Nanobody mutations against a CYTH domain-containing protein

An arginine stands out from a β-strand of the target, on a surface that mixes leucines and valines with polar side chains. The target is a CYTH domain-containing protein, or possibly one domain of it, from a Crocinitomicaceae bacterium, and the binder is a nanobody. All structures and changes in binding here come from computation, not experiment.

Target sequence: MEQALDHLEIEHKFLLDNGFDSLKWIESCRALGPLNEKQLLVKDTYYVPGQDQTWIYRHRYDEEIQQLTVKSRGGDTEVRTEINLDLSGDNQDAKISAFLATLHIEEKHEVVKQIHVFDFPDCEVVQYNARCGDRSVSCLEFEAIAARTVHDALSILERYETALGYDSKRRTKINLFDLLVSGVNAGDQP

Starting nanobody: QVQLQESGGGLVQPGGSLRLSCAASGSISSIDEMGWYRQAPGKQREQVATIYINDRTDYADSVKGRFTISRDNAKNTVYLQMNSLKPEDTAVYYCNAFPYPLEYISDASWGQGTQVTVSS

The predicted pose of the binder on its target:
């Protein structure tokens, strides 16, 4: 169903360790001829519903955008619902916090990401370092864009993963919030 | 293991200046982010200044325009130049560092702290 893809995030994630060569990675991405390349500092506030593990909410405010986002949490981590509400004006963190508090959504966590983005016509390829409090993780993500079906999206991801040497690498099925906040041990990763 | 050593704290009069240093040593392949935090008696630890791998910086509102964070990558050292000091800046100042991952998930390293006291 075409409208289902309008609200889906379809991505593969890979954890990085001390064997990752960032300079070689950057050279490889550039060699594929991206449409755009940028480095961003992203600050997100995640709002966590109490006992409900279905949804997570994110407020992003930076120099370019302000968004309130809902993402699915408890299901498939590689095909997630993601709905973005674009907001204008100055930072609305106090209003968003107060609004969500009326829904009893008061637990919040700040995540800082340093992201290196390579935009391709049908895929966004990113490397980032993210931290929450004292905990940090480094990842690669391949996100399919402009796909018409989930099958098409997966074919897109495979093409870029193969081109960048990640087609045989083990993916993580653990979303970023759970890696940073929920205490998931990387050594316990299936 | 990354070890952090802060220095440069002390007693200073209001309006004065101090420069804090934080030297990183040990098994360092790279450092992603370094920062300064402070904790005053009876208060929670708060961010003061952060410097990122591409030299972007971030400051708490209370110190913008007075404090400057800088980095010497050859020495793996971060500095905090503190000008126009106020009694409200009195705290233990801690340095932290997030190394580029040694494992899939890493924790920040923290120094032991250095006391800054601003009083007449």
């Amino acid at each position: 169903m075409e409208q289902a893809l309008d609200h889906l995030e379809i991505e593969h994630k890979f954890l990085l360790d001390n064997g990752f060569d960032s300079l070689k990675w950057i050279e490889s991405c550039r060699a594929l001829g991206p449409l755009n390349e940028k480095q961003l500092l992203v600050k997100d506030t995640y709002y966590v519903p109490g006992q409900d593990q279905t949804w997570i909410y994110r407020h992003r405010y930076d120099e370019e955008i302000q968004q309130l986002t809902v993402k699915s949490r408890g299901g498939d981590t590689e095909v997630r619902t993601e709905i973005n509400l674009d907001l204008s004006g100055d930072n609305q963190d106090a209003k968003i916090s107060a609004f969500l508090a009326t829904l009893h959504i008061e637990e919040k966590h700040e995540v800082v990401k340093q992201i290196h983005v390579f935009d391709f016509p049908d895929c966004e390829v990113v490397q980032y370092n993210a931290r929450c409090g004292d905990r940090s993780v480094s990842c690669l993500e391949f996100e399919a864009i402009a796909a018409r079906t989930v099958h098409d999206a997966l074919s897109i991801l495979e093409r870029y993963e193969t081109a960048l040497g990640y087609d045989s690498k083990r993916r993580t099925k653990i979303n970023l919030f759970d890696l940073l906040v929920s205490g998931v041990n990387a050594g316990d990763q299936p | 293991q990354v070890q952090l050593q802060e220095s440069g704290g002390g007693l200073v009069q209001p309006g004065g200046s101090l420069r804090l240093s934080c030297a990183a040593s040990g098994s360092i392949s790279s450092i992603d982010e370094m920062g300064w935090y402070r904790q005053a008696p009876g208060k929670q630890r708060e961010q003061v200044a952060t410097i990122y791998i591409n030299d972007r910086t971030d400051y708490a509102d209370s110190v913008k325009g007075r404090f400057t964070i800088s980095r010497d990558n050859a020495k793996n050292t971060v500095y905090l130049q503190m000008n126009s000091l106020k009694p409200e800046d009195t705290a233990v100042y801690y340095c932290n560092a997030f190394p580029y991952p040694l494992e899939y998930i890493s924790d920040a390293s923290w120094g032991q702290g250095t006391q800054v006291t601003v009083s007449s």

Numbering runs sequentially along each chain. The arginine is the target's R131, which initially forms a salt bridge with the binder's E33 in CDR1. Every mutation is in the binder, and each mutant is built from and compared with the running best.

1. What do Y52N in CDR2 and Y104E in CDR3 do to the starting design? The modelled interaction gets much weaker. Y52 lies against the target's L41, V112 and Q114, and Y104 against its L15, L16, D17 and A186. Smaller polar side chains probably cover these partly hydrophobic patches poorly, but the mutant has no reliable pose to show this.

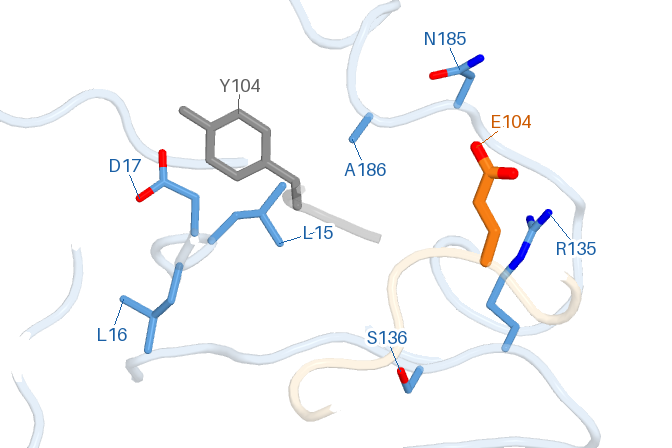
Y104E, overlaid on the earlier pose near L15, L16 and D17, with the old side chain gray, the new one orange and target residues blue. In every panel, a dashed line is a polar contact in that particular model; some don't hold up in repeat predictions, and the text doesn't count them.

2. How does D32N in CDR1 fare with D107E in CDR3? This mutant outperforms the start in silico and becomes the running best. N32 keeps hydrogen bonds to the target's N129 and, through backbone, Q114, but loses the side-chain bond to Q114. Position 107 still only grazes the target's D134 and R135. Meanwhile, the binder's Y100 shifts from target F20 and N129 toward D17 and N18. These contacts do not clearly explain the gain.

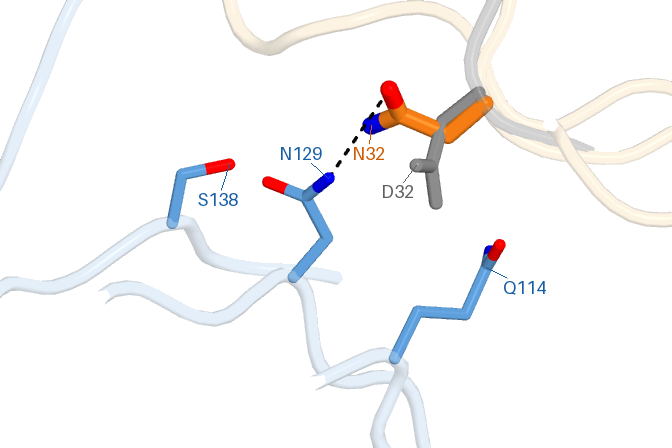
D32N beside the target's Q114, N129 and S138.

3. What follows from F98L and I105L, both in CDR3? Predicted binding falls sharply, and no dependable pose emerges. In the running best, F98 rests on the target's R131, G133 and D134, and I105 on its R135 and V137. Leucine preserves hydrophobicity but offers neither a flat ring nor isoleucine's branching, so shape may matter at either position.

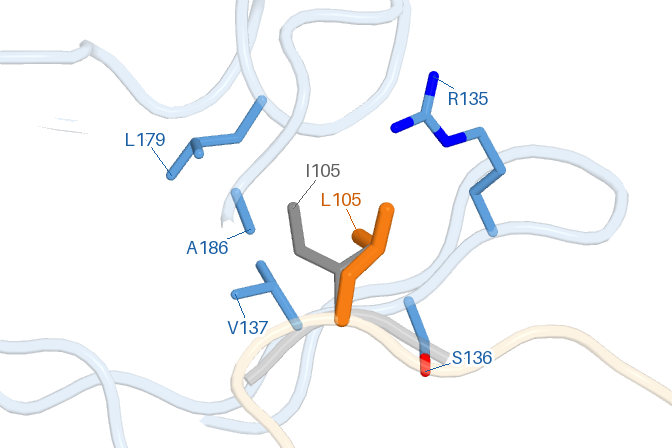
I105L near the target's R135, S136 and V137.

4. What happens with N54R and R56I in CDR2? The modelled interaction stays about the same, so neither is carried forward. R54 takes over R56's hydrogen bond to the target's Q39 backbone and its salt bridge with target E63. I56 packs against the target's L41, where R56 met L40. One arginine seems to stand in for the other.

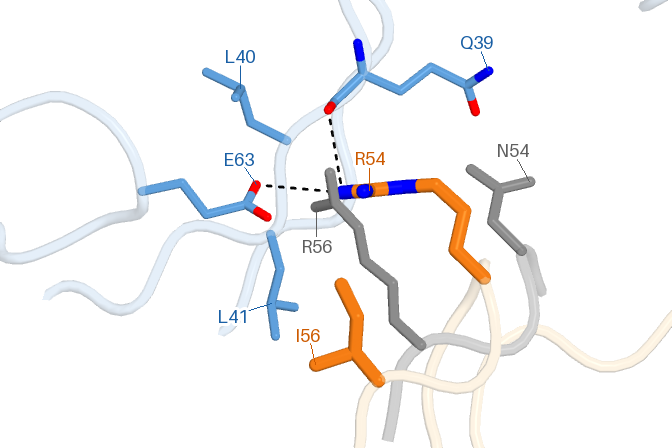
N54R and R56I with the target's Q39, L40, L41 and E63.

5. Where do D58A in CDR2 and I105T in CDR3 lead? The mutant underperforms badly in silico. Alanine cannot make D58's salt bridge with the target's K43. Threonine, smaller and more polar than I105, only brushes the target's R135 and S136, giving up the packing on R135 and V137. Either loss could be responsible.

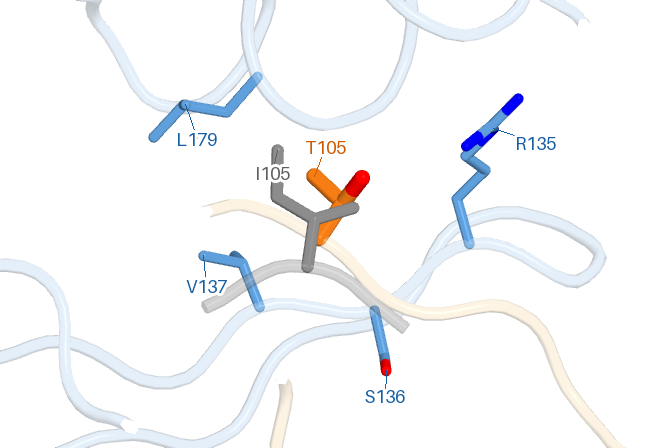
I105T near the target's R135, S136 and V137.

6. What comes of I53W in CDR2 with Y100H in CDR3? The modelled interaction gets weaker. The backbone hydrogen bonds linking binder positions 53 and 32 to the target's Q114 disappear, perhaps because bulky tryptophan displaces the loops. H100 scarcely reaches the target's N129, whereas Y100 packs against its D17, N18 and S138.

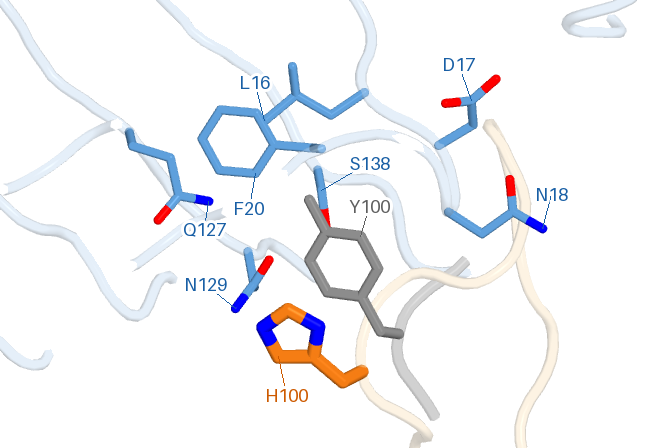
Y100H among the target's D17, N18, N129 and S138.

7. How does Y52N behave alongside L102M in CDR3? Predicted binding is far weaker, with no trustworthy pose. L102 normally touches the target's N18, and methionine is a fairly mild replacement. Since Y52N also appears in mutant 1, suspicion falls on removing the ring from the target's L41 and V112.

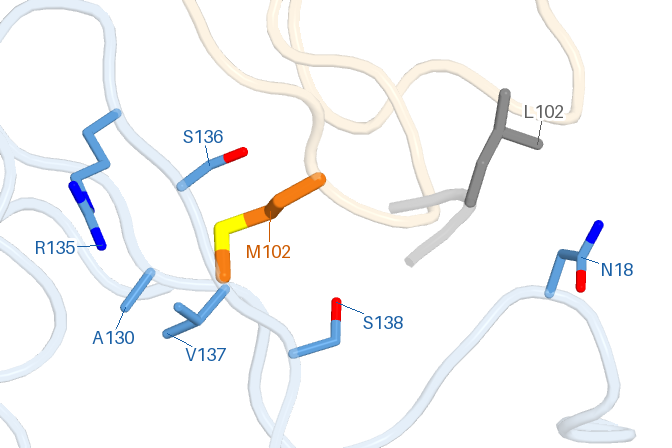
L102M, overlaid on the earlier pose near the target's N18, S136 and V137.

8. What is the effect of E33I with Y52F? In silico, the pair greatly underperforms the running best, and its pose is uncertain. Isoleucine removes the charge that pairs with the target's R131, while phenylalanine removes only a hydroxyl from the ring on target L41, V112 and Q114. The salt bridge seems the likelier cost.

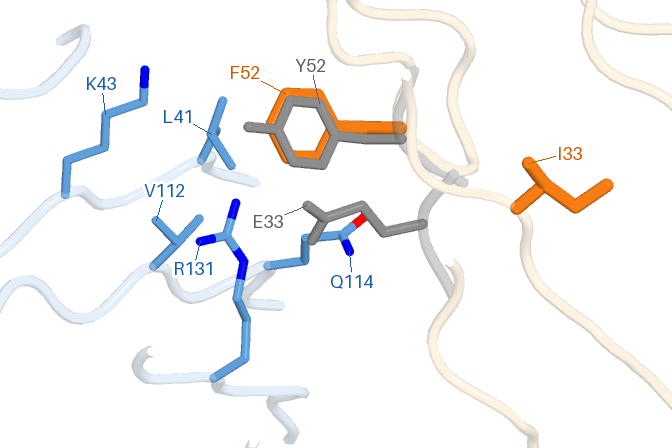
E33I and Y52F, overlaid on the earlier pose with the target's R131, L41, V112 and Q114.

9. What do Y52R and Y100R do together? The modelled interaction weakens greatly, leaving no convincing pose. Flexible, charged chains replace one ring on the target's L41 and V112 and another on its D17, N18 and S138. R52 might also be repelled by the target's nearby K43 and R131.

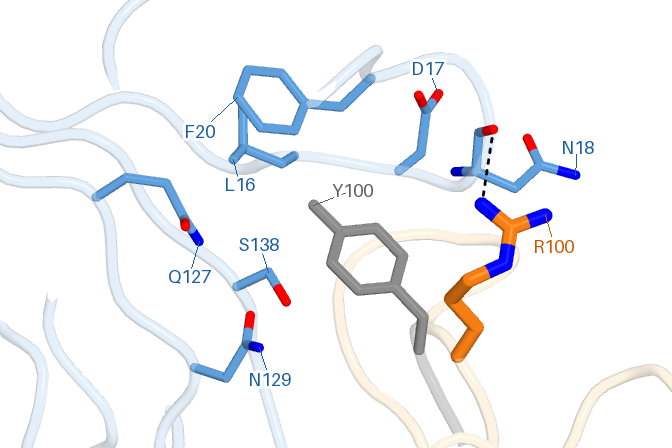
Y100R near the target's D17, N18 and S138.

10. How do F98S and Y104R compare with the running best? They underperform by a wide margin in silico, and the binder cannot be placed confidently. Serine is probably too small to replace F98 against the target's R131 and D134. Arginine could in principle pair with the target's D17, but may suit L15 and L16 less well than tyrosine.

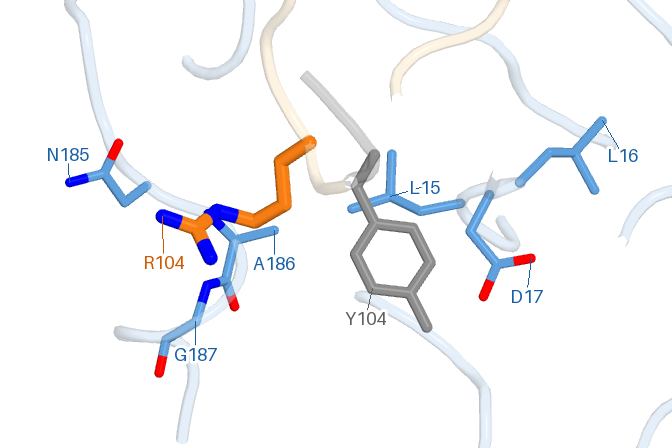
Y104R beside the target's L15, L16 and D17.

11. What results from D58L with Y104S? Predicted binding weakens. L58 trades the salt bridge with the target's K43 for packing on V112, and S104 retains only L15 of the target's L15–D17 stretch. The binder's Y37 and T50 gain hydrogen bonds to target R131, apparently without compensating. Mutant 5 also loses the K43 bridge and fares worse, hinting that its I105T carries a cost.

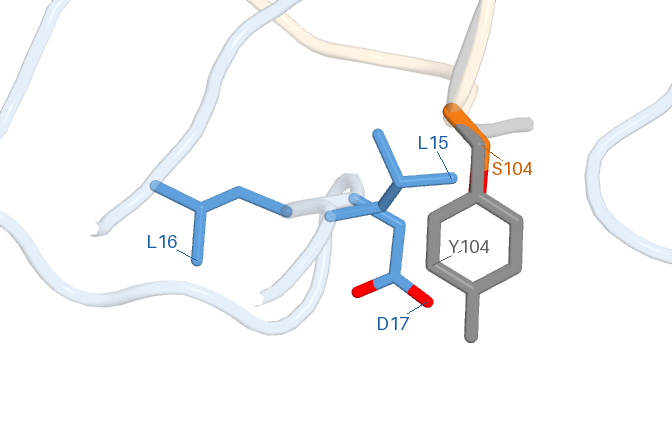
Y104S with the target's L15, L16 and D17.

12. What about R56Y in CDR2 with S106R in CDR3? The modelled interaction becomes much weaker, and the pose is unresolved. Tyrosine cannot keep R56's salt bridge with the target's E63. S106 hydrogen-bonds to the target's S136 through both backbone and side chain, and a long arginine may crowd that close pairing.

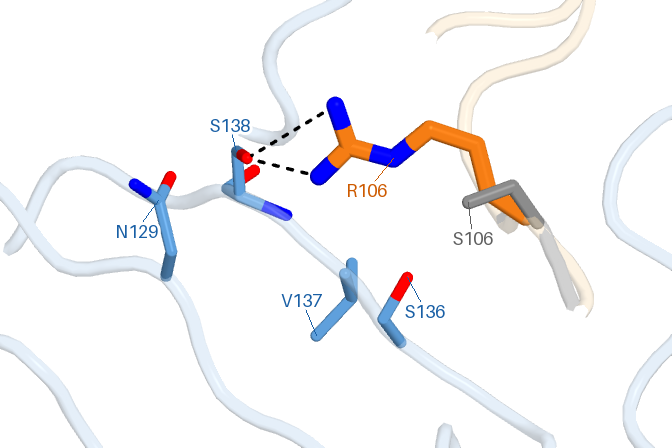
S106R near the target's S136, V137 and S138.

13. What happens when Y52F is paired with R56I? The mutant outperforms the running best in silico and replaces it. F52 keeps tyrosine's packing on the target's L41, V112 and Q114, which points to E33I as the problem in mutant 8. I56 gives up the bonds to target Q39 and E63 and only skims L41, while the binder's D58 gains contact with L41. Backbone hydrogen bonds to target Q114 also vanish. A less polar surface around L41 may help, but neither mutation can be credited alone.

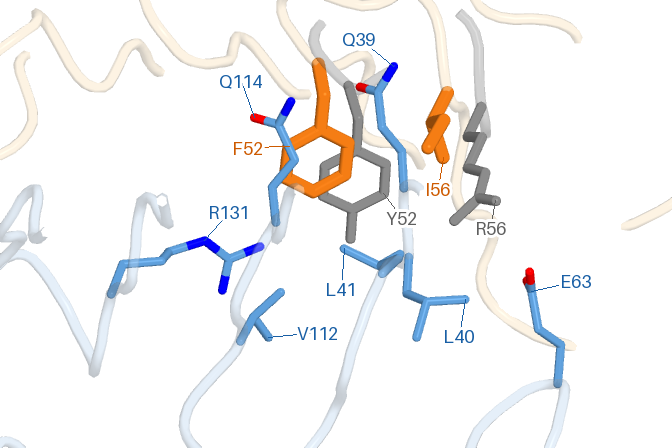
Y52F and R56I with the target's Q39, L41, E63, V112 and Q114.

14. How does this design respond to N32L and Y104R? Its modelled interaction gets weaker. L32 packs on the target's N129 as N32 does, though its side chain cannot hydrogen-bond. R104 keeps the target's L15 but loses L16 and D17, and the binder's S106 loses its side-chain bond to target S136. Reduced coverage at position 104 is a plausible cause, as in mutant 11.

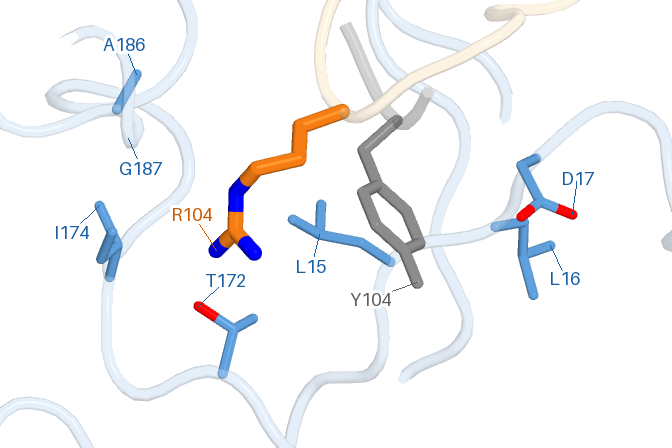
Y104R against the target's L15, L16 and D17.

15. What do N54S and Y100I bring? The modelled interaction gets stronger, making this the running best. S54 still packs on the target's Q114 but drops N54's hydrogen bonds to Q39 and Q114. Of Y100's target partners, D17, N18, F20 and S138, I100 keeps only N18. The binder's I56 gains packing on target L40. Smaller side chains may let the loops settle, though the contacts alone do not account for the improvement.

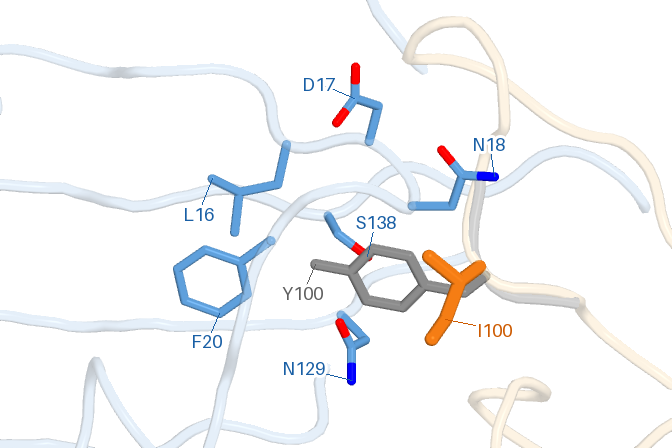
Y100I near the target's D17, N18, F20 and S138.

16. What is the outcome of E103Y and I105D in CDR3? This mutant heavily underperforms in silico. Y103 reaches the target's D17, where E103 has no stable partner. D105, however, loses I105's packing on the target's R135 and forms no lasting salt bridge in return. That spot seems to favor nonpolar contact with arginine's long stem over an opposite charge.

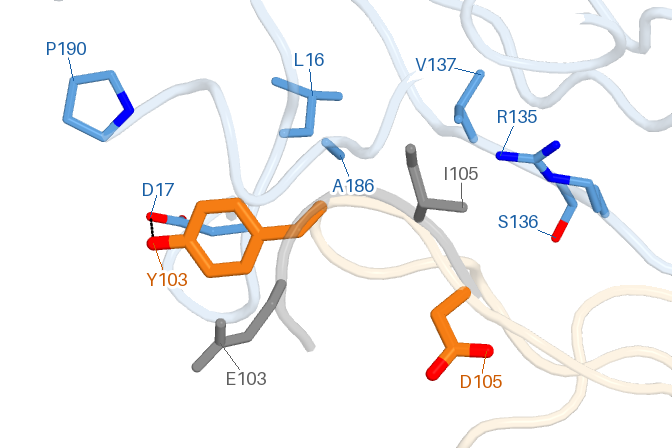
E103Y and I105D with the target's D17, R135 and V137.

The best design overall is mutant 15, carrying D32N, Y52F, N54S, R56I, Y100I and D107E. It far outperforms the start in silico, and its interface is predicted with confidence.

Final sequence: QVQLQESGGGLVQPGGSLRLSCAASGSISSINEMGWYRQAPGKQREQVATIFISDITDYADSVKGRFTISRDNAKNTVYLQMNSLKPEDTAVYYCNAFPIPLEYISEASWGQGTQVTVSS

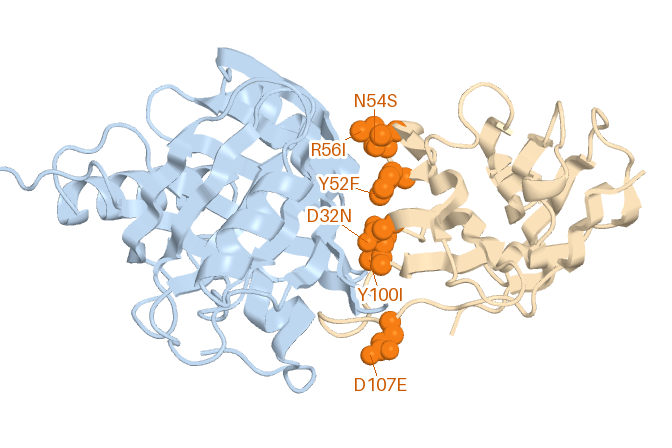
The final complex, with the target pale blue, the binder pale orange and side chains that differ from the start as orange spheres.

What does this target want from a binder? The predictions favor aromatic rings at three binder positions: F52 on the target's L41, V112 and Q114, F98 on its R131, D134 and S136, and Y104 on its L15–D17 stretch. They favor acids opposite its basic residues, with E33 meeting R131, D58 meeting K43 and, in the final model, E107 meeting R135. Binder I105 packs against that same R135, while small S106 and A108 make backbone hydrogen bonds with the target's S136 and D134. Binder N32 supplies hydrogen bonds to target N129 and S138, and positions 54, 56 and 100 accept smaller, uncharged side chains.

The predictions disfavor replacing those three rings with nonaromatic residues, removing the acids at 33 and 58, changing I105, or adding bulk at 53 and 106. Because every mutant changes two positions, each of these preferences remains an inference.